The target is a CopC domain-containing protein from Pseudomonadota.

Target sequence: MRHWKTVLSLTACAMLSAGSAVAQAEHEHHHHHDMAAAGAATAPAAVPPLEIQMPRDGDTVGQQVAVVLKTPADLDGMTMSAAKIGVHLHIEIAGMALMPTRQQLIDLGSNNYLYLFDLPAKPGRNTIRLYWSDAQHRTLESTVRSITVTVKP

Starting binder: MLEILKKAKTPKEKADAAIEILHELAFKFQNDPEFKAMFARVFSIYLKIKKGEKLSKEEKKYLYKDFFELAEKYEKKAEKKEQ

Modelled complex:
Amino acid sequence: MRHWKTVLSLTACAMLSAGSAVAQAEHEHHHHHDMAAAGAATAPAAVPPLEIQMPRDGDTVGQQVAVVLKTPADLDGMTMSAAKIGVHLHIEIAGMALMPTRQQLIDLGSNNYLYLFDLPAKPGRNTIRLYWSDAQHRTLESTVRSITVTVKP
Amino acid sequence: MLEILKKAKTPKEKADAAIEILHELAFKFQNDPEFKAMFARVFSIYLKIKKGEKLSKEEKKYLYKDFFELAEKYEKKAEKKEQ
């Protein structure tokens, strides 16, 4: 449990560095429109697709959650196992963002991979998100796949 | 654990039950090569059913008979690890 603080501190540092976008005054917000709109037309085509194969949206699952994802991506290069961290896989369960390594993904064949969430999920409604992140841990929003599950007590 | 598999009648029900059992066992056996092969085989069958494709006789035998025997083996292994 306490050794997880090192992993969470990496995740928290990535999330807290987004807090440096403190200048969200409405006037300056208008000046940032050209960045997002101009870049979106070309980037999504280069990123491999993601799918959540299991669980299905609306499924009931146990507290030890297992996810099967599908992607044609070269996961040696597109996870936190890469020698140079570029676009890489994130999985988020109940708001807790994790960055699987290649060894944490069990190859099931046909581009399907099993990921076992290490900590028990809170019972009740939980959202699972699967997505690509850039090297600066910014979510590539067009890649997000999201489902909701009910976790058993 | 295996009761949901015994109650399942249709190929879809059998595959759904098999996947549930495999998810529970995966936390103890994720590094076992035979277990991983079993999971991959069941998942392949599950996907065929989801697409509406017909299962071969071999796939039906695996889903209805062979998987049950393998799952029993792993369930007994899990009990010994719990000591």
């Amino acid at each position: 449990m306490r050794h997880w603080k090192t992993v969470l501190s990496l995740t928290a540092c990535a999330m807290l560095s987004a807090g440096s976008a403190v200048a969200q005054a409405e006037h300056e917000h208008h000046h940032h429109h050209d960045m997002a709109a101009a870049g979106a037309a070309t980037a999504p085509a280069a990123v491999p697709p993601l799918e959540i194969q299991m669980p299905r949206d609306g499924d009931t699952v146990g507290q030890q959650v297992a996810v099967v994802l599908k992607t044609p991506a070269d996961l040696d290069g597109m996870t936190m196992s890469a020698a140079k961290i570029g676009v890489h896989l994130h999985i988020e369960i109940a708001g807790m963002a994790l960055m699987p390594t290649r060894q944490q993904l069990i190859d099931l064949g046909s581009n399907n991979y099993l990921y076992l969430f290490d900590l028990p999920a809170k019972p009740g409604r939980n959202t699972i998100r699967l997505y690509w992140s850039d090297a600066q841990h910014r979510t590539l929003e067009s890649t997000v796949r999201s489902i909701t599950v009910t976790v058993k007590p | 654990m295996l009761e949901i598999l015994k109650k399942a009648k249709t190929p879809k029900e059998k595959a759904d039950a098999a996947i549930e059992i495999l998810h529970e066992l995966a936390f103890k056996f994720q590094n076992d090569p035979e277990f991983k092969a079993m999971f991959a085989r069941v998942f392949s069958i599950y996907l065929k059913i989801k697409k509406g494709e017909k299962l071969s006789k071999e796939e039906k035998k695996y889903l209805y008979k062979d998987f049950f025997e393998l799952a029993e083996k792993y369930e007994k292994k899990a009990e010994k690890k719990e000591q």

All structures and binding outcomes here are computed predictions, not measurements.

## Step 1: K36I

K36 sits in helix 3 of the starting binder, which has no reliable docked position from which to read contacts. Predicted binding strength for the K36I variant is far higher than for the start, and it becomes the reference, the design on which further substitutions are made.

The binder now settles with I36 against target I106. Replacing a flexible, charged side chain with a compact hydrophobic one probably gives that nonpolar strand residue a better partner.

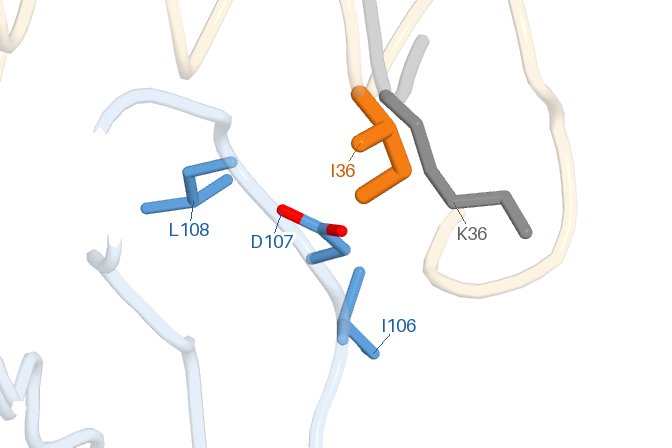
K36I near target I106, D107 and L108, with the old side chain in gray, the new one in orange and target residues in blue. In every panel, a dashed line is a polar contact in that particular model; the discussion ignores those that don't recur across predictions.

## Step 2: F43I

Binder F43, in helix 3, lies across target Q53, M54, V68 and N112. The model suggests that F43I leaves affinity lower than before, so F43 stays.

I43 reaches only target V68. Binder H23 also loses target M54, and binder A26 loses target L116. A shorter, beta-branched side chain may fit this spot poorly enough to disturb the neighboring helix.

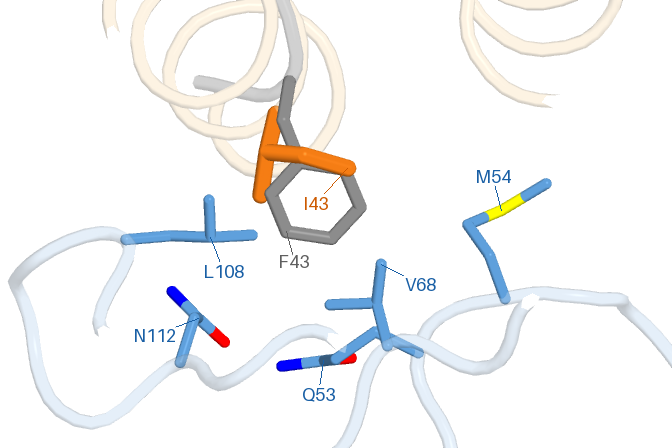
F43I with target Q53, M54, V68, L108 and N112.

## Step 3: A26N+F27E+F43M

In binder helix 2, A26 touches target L116 and F27 covers target Q64, V65, A66 and L116, while F43 occupies the patch around target V68. With A26N+F27E+F43M introduced, predicted affinity falls sharply, and the reference stands.

No dependable complex emerges. Putting a carboxylate on the largely nonpolar surface under F27 is a plausible cause, but the substitutions cannot be judged separately.

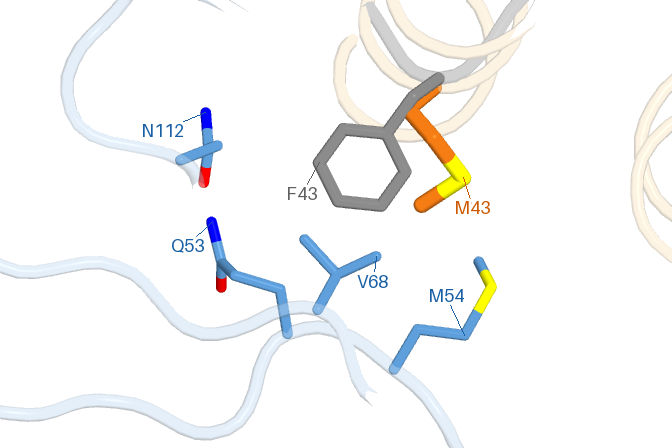
F43M, with the variant laid onto the earlier pose beside target Q53, M54, V68 and N112.

## Step 4: F39K+F43H

Binder F39 rests on target L108 and L114, one helical turn from where F43 meets target Q53, M54, V68 and N112. With F39K+F43H in place, the target is predicted to be engaged far worse than by the reference, and the pair is dropped.

The binder can no longer be placed with confidence. A charge facing the leucines, together with a more polar ring at 43, probably spoils the hydrophobic face of helix 3.

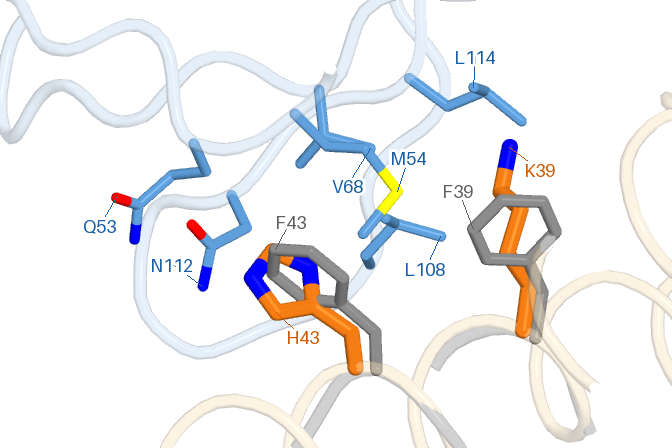
F39K+F43H laid onto the earlier pose, with target Q53, M54, V68, L108, N112 and L114.

## Step 5: I36L

This substitution swaps binder I36, the partner of target I106, for its isomer. The I36L binder is expected to hold the target more loosely, so isoleucine remains.

L36 still touches target I106, and the contacts do not explain the loss. Side-chain shape may matter here as well as hydrophobicity.

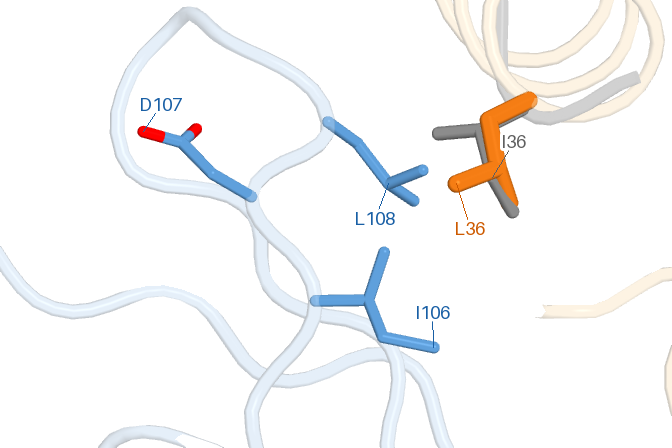
I36L beside target I106, D107 and L108.

## Step 6: A26F+Q30F+Y46Q

Binder A26 and the loop residue Q30 both meet target L116, while Y46 in helix 3 leans on target M54. Computed binding strength for A26F+Q30F+Y46Q is far lower than for the reference, and none is kept.

The variant has no trustworthy binding mode. The added rings might crowd target L116, and Y46Q might uncover target M54.

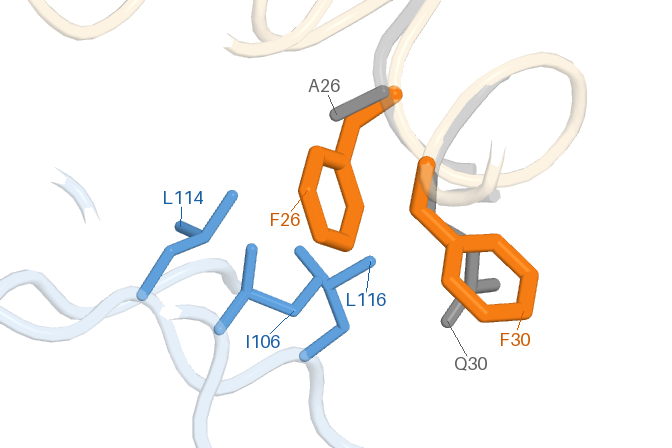
A26F and Q30F laid onto the earlier pose, with target I106, L114 and L116.

## Step 7: F27Q+I36T

Binder F27 spans target Q64, V65, A66 and L116, and binder I36 meets target I106. The model suggests that F27Q+I36T leaves affinity much lower than before, so the reference is unchanged.

T36 keeps its contact, but Q27 only grazes target Q64 and the binder shifts. Its H23 moves from target M54 to Q64 and L116, and its Q30 from target L116 to I106. Losing nonpolar surface on both helices likely lets it slide.

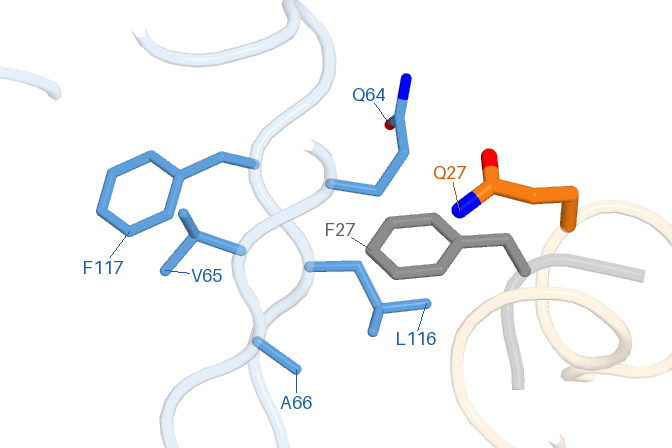
F27Q with target Q64, V65, A66, L116 and F117.

## Step 8: F27D+L47V

Here binder F27, which covers the patch by target A66 and L116, changes along with L47, a helix 3 residue that just brushes target Q53 and N112. With F27D+L47V introduced, modelled affinity drops steeply, and both are discarded.

The docking becomes uncertain. Aspartate is the likelier culprit, since it replaces a broad ring contact with a short, charged group, though this step does not isolate it.

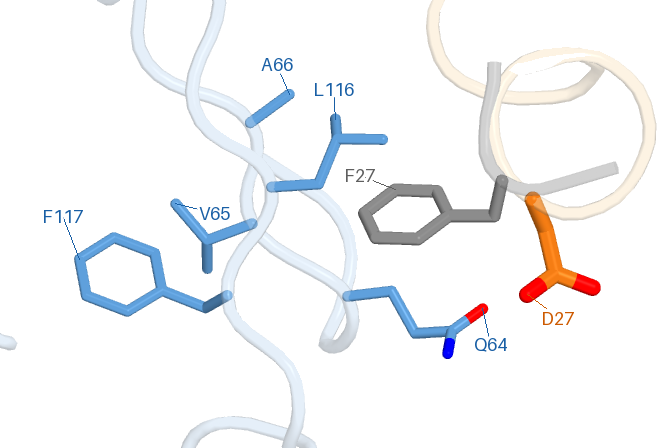
F27D laid onto the earlier pose, with target Q64, V65, A66, L116 and F117.

## Step 9: I36Y

Binder I36, against target I106, becomes an aromatic residue. With I36Y in place, predicted engagement is far worse than for the reference, which keeps I36.

No convincing pose is found. Tyrosine may be too bulky, which fits the hint from leucine that this site is selective about shape.

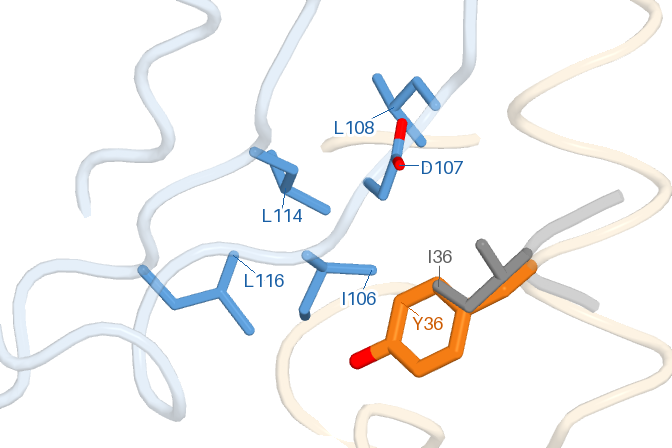
I36Y with target I106, D107, L108, L114 and L116.

## Step 10: K50E

Binder K50, in helix 3, makes only glancing contact with target Q53 and R56. The K50E variant is predicted to bind about as tightly as the reference, so K50 is retained.

E50 forms a salt bridge with target R56. Exposed ion pairs often gain little over leaving both charges hydrated, which could be why it brings no clear benefit.

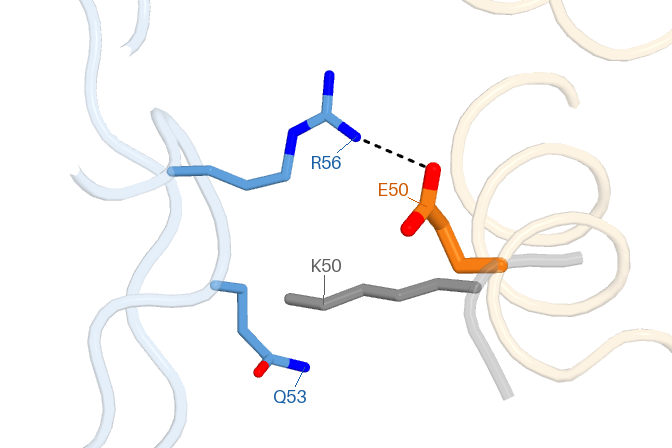
K50E beside target Q53 and R56.

## Step 11: L47N

Binder L47 lies just within reach of target Q53 and N112. Predicted binding strength for L47N is lower than for the reference, and it is not adopted.

N47 touches the same residues just as lightly. Binder H23 gains a hydrogen bond to the backbone of target A66 but loses M54, and binder A26 loses target L116. Asparagine may be too short to repay the lost nonpolar surface with hydrogen bonds of its own.

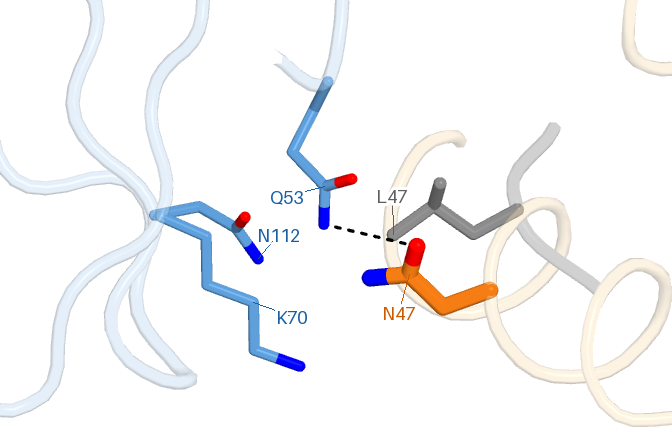
L47N with target Q53, K70 and N112.

## Step 12: A26P+F43Y

Binder A26 contacts target L116, and binder F43 contacts target Q53, M54, V68 and N112. The model suggests that A26P+F43Y lowers affinity, so neither carries forward.

The binder docks differently, with P26 making no steady contact and Y43 lying on target A66, V68 and L114. Proline could distort helix 2, or the added hydroxyl could demand a different seat for the ring.

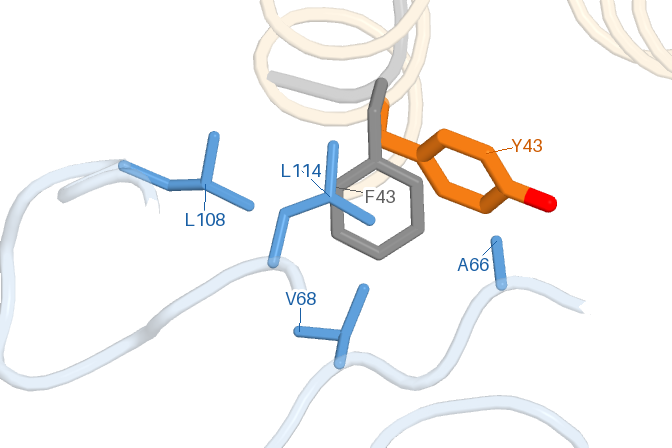
F43Y, with the old binder laid onto the new pose beside target A66, V68, L108 and L114.

## Step 13: E24V+L47E

Binder E24, in helix 2, has no steady target contact, and L47 skims target Q53 and N112. With E24V+L47E introduced, predicted affinity rises greatly. This variant, which also carries K36I, becomes the reference.

E47 hydrogen bonds to target Q53 and N112 and forms a salt bridge with target K70. Binder H23 gains a hydrogen bond to the backbone of target A66, and binder K50 gains one to target Q53. Glutamate seems to supply the reach and charge that asparagine lacks. V24 stays off the interface, so E47 is the likelier source of the gain, although an indirect contribution from V24 is possible.

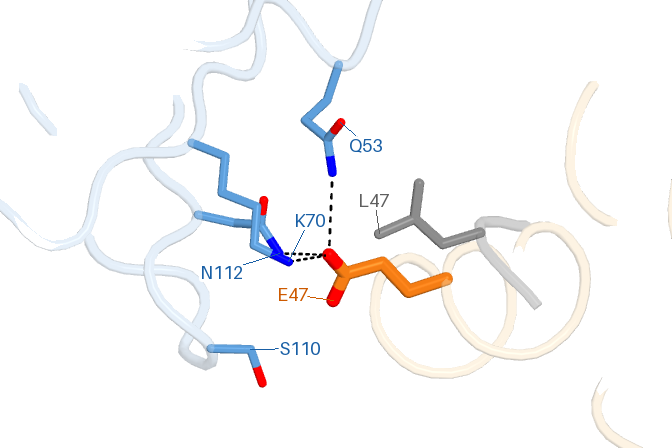
L47E with target Q53, K70, S110 and N112.

## Step 14: F27Y+Q30N

Binder F27 sits over target Q64, V65, A66 and L116, sharing the leucine with binder Q30. With F27Y+Q30N in place, the target is engaged far worse in the model, and the reference stays.

Y27 keeps target Q64 and L116, loses A66, and hydrogen bonds to the backbone of V65 and F117. N30 touches target I106 and L116. These contacts do not readily explain so large a loss, a reminder that extra hydrogen bonds need not improve a design.

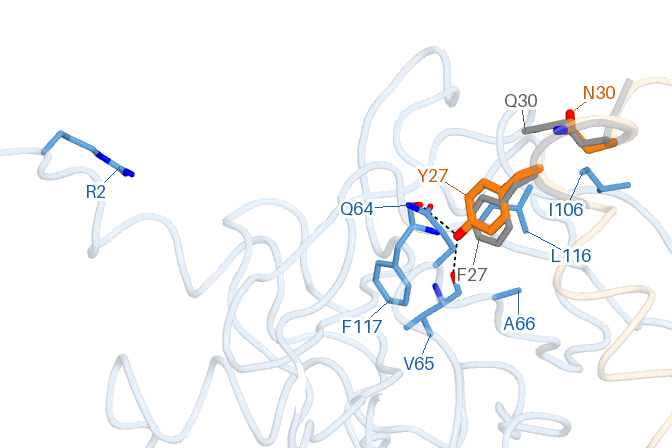
F27Y+Q30N with target R2, Q64, V65, A66, I106, L116 and F117.

## Step 15: I19L+M38I+F43M

Binder I19, in helix 2, touches target M54. In helix 3, M38 has no steady partner and F43 covers target Q53, M54, V68 and N112. The I19L+M38I+F43M variant is predicted to bind more tightly and becomes the reference.

L19 stays on target M54, I38 remains off the interface, and M43 meets target Q53 and V68. The contacts neither explain the gain nor assign it to one substitution, though flexible methionine may fit where isoleucine does not. Its acceptance here suggests that the trouble in step 3 lies mainly with A26N or F27E.

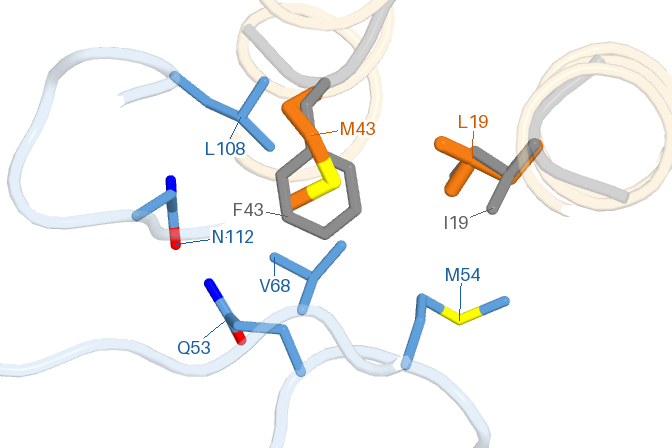
F43M and I19L with target Q53, M54, V68, L108 and N112.

## Step 16: Q30K

Binder Q30 rests against target L116 from the loop after helix 2. Computed binding strength for Q30K is lower than for the reference, so glutamine stays.

K30 touches the same leucine, leaving the cause unclear. A charge may be less welcome than a neutral amide beside this nonpolar residue.

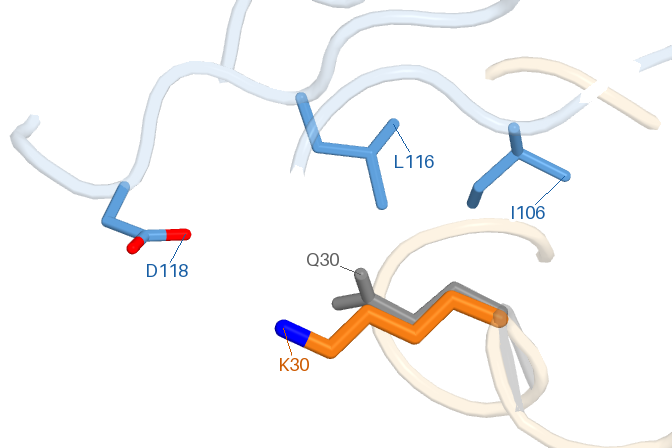
Q30K, with the old binder laid onto the new pose near target I106, L116 and D118.

## Step 17: A26W+Q30L+A40W

Binder A26 now lightly touches target L114 and L116, Q30 meets target L116, and A40 in helix 3 sits against target L108. The model suggests that A26W+Q30L+A40W leaves affinity far lower, and the set is rejected.

No reliable complex is predicted. The alanines probably let the helices approach the target's strands closely, and tryptophans could hold them away.

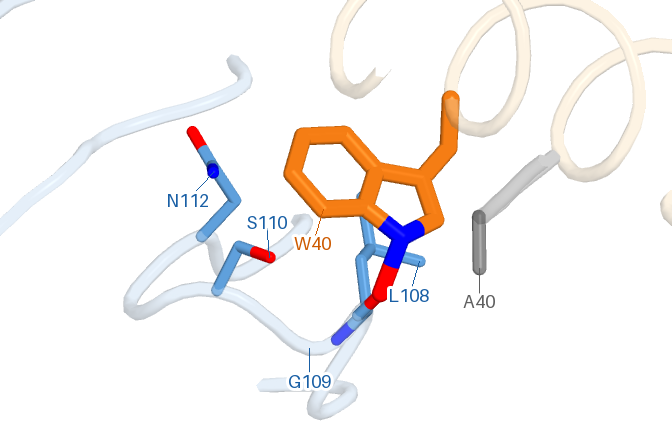
A40W with target L108, G109, S110 and N112.

## Step 18: Q30P+I36K

Binder Q30 and I36 contact target L116 and I106, respectively. With Q30P+I36K introduced, expected affinity falls a long way, and the reference is kept.

P30 only brushes target I106 and L116, while K36 still lies against I106. Restoring lysine plausibly undoes the gain of step 1, and proline may also reshape the loop.

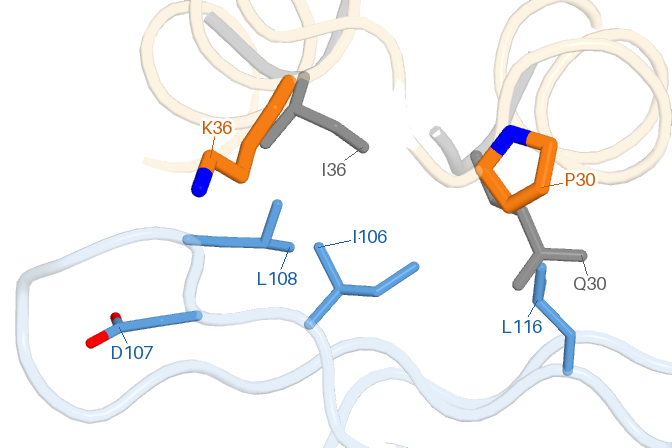
Q30P+I36K with target I106, D107, L108 and L116.

## What this target wants

The best design is the reference from step 15, carrying I19L+E24V+K36I+M38I+F43M+L47E. It has a confidently modelled interface and is predicted to bind far better than the start.

Final binder: MLEILKKAKTPKEKADAALEILHVLAFKFQNDPEFIAIFARVMSIYEKIKKGEKLSKEEKKYLYKDFFELAEKYEKKAEKKEQ

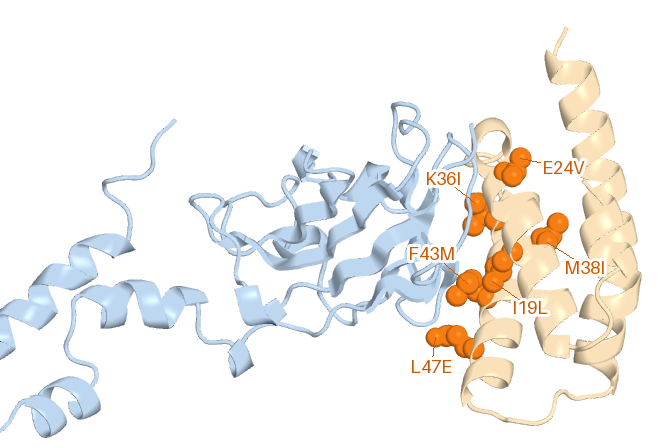
The whole final complex, with the target in pale blue, the binder in pale orange and side chains that differ from the start as orange spheres.

The predictions favor a closely fitted hydrophobic face on binder helices 2 and 3, laid across the target's strands. Isoleucine is the best residue tried at binder position 36, opposite target I106. Binder F27 covers target Q64 to A66 and L116, binder F39 covers target V68, L108 and L114, and methionine or phenylalanine at binder position 43 suits target Q53 and V68. Small residues appear preferable at binder positions 26 and 40, and glutamine at 30. The evidence for 26, 27, 39 and 40 comes only from combined substitutions.

Binder L19, H23 and Y46 surround target M54, with polar contacts nearby. The favored residue at binder position 47 is glutamate, which reaches target Q53, K70 and N112. In the final model, binder K50 also pairs with target E51 and binder D16 with target R56, though the value of those salt bridges is not isolated.

The predictions disfavor designs that put charged or polar residues at binder positions 27, 36 and 39, large rings at 26, 36 and 40, or proline at 26 and 30. They also disfavor lysine at 30, isoleucine at 43 and asparagine at 47. Overall, they favor keeping the nonpolar center snug and placing charges where the target offers polar partners within reach.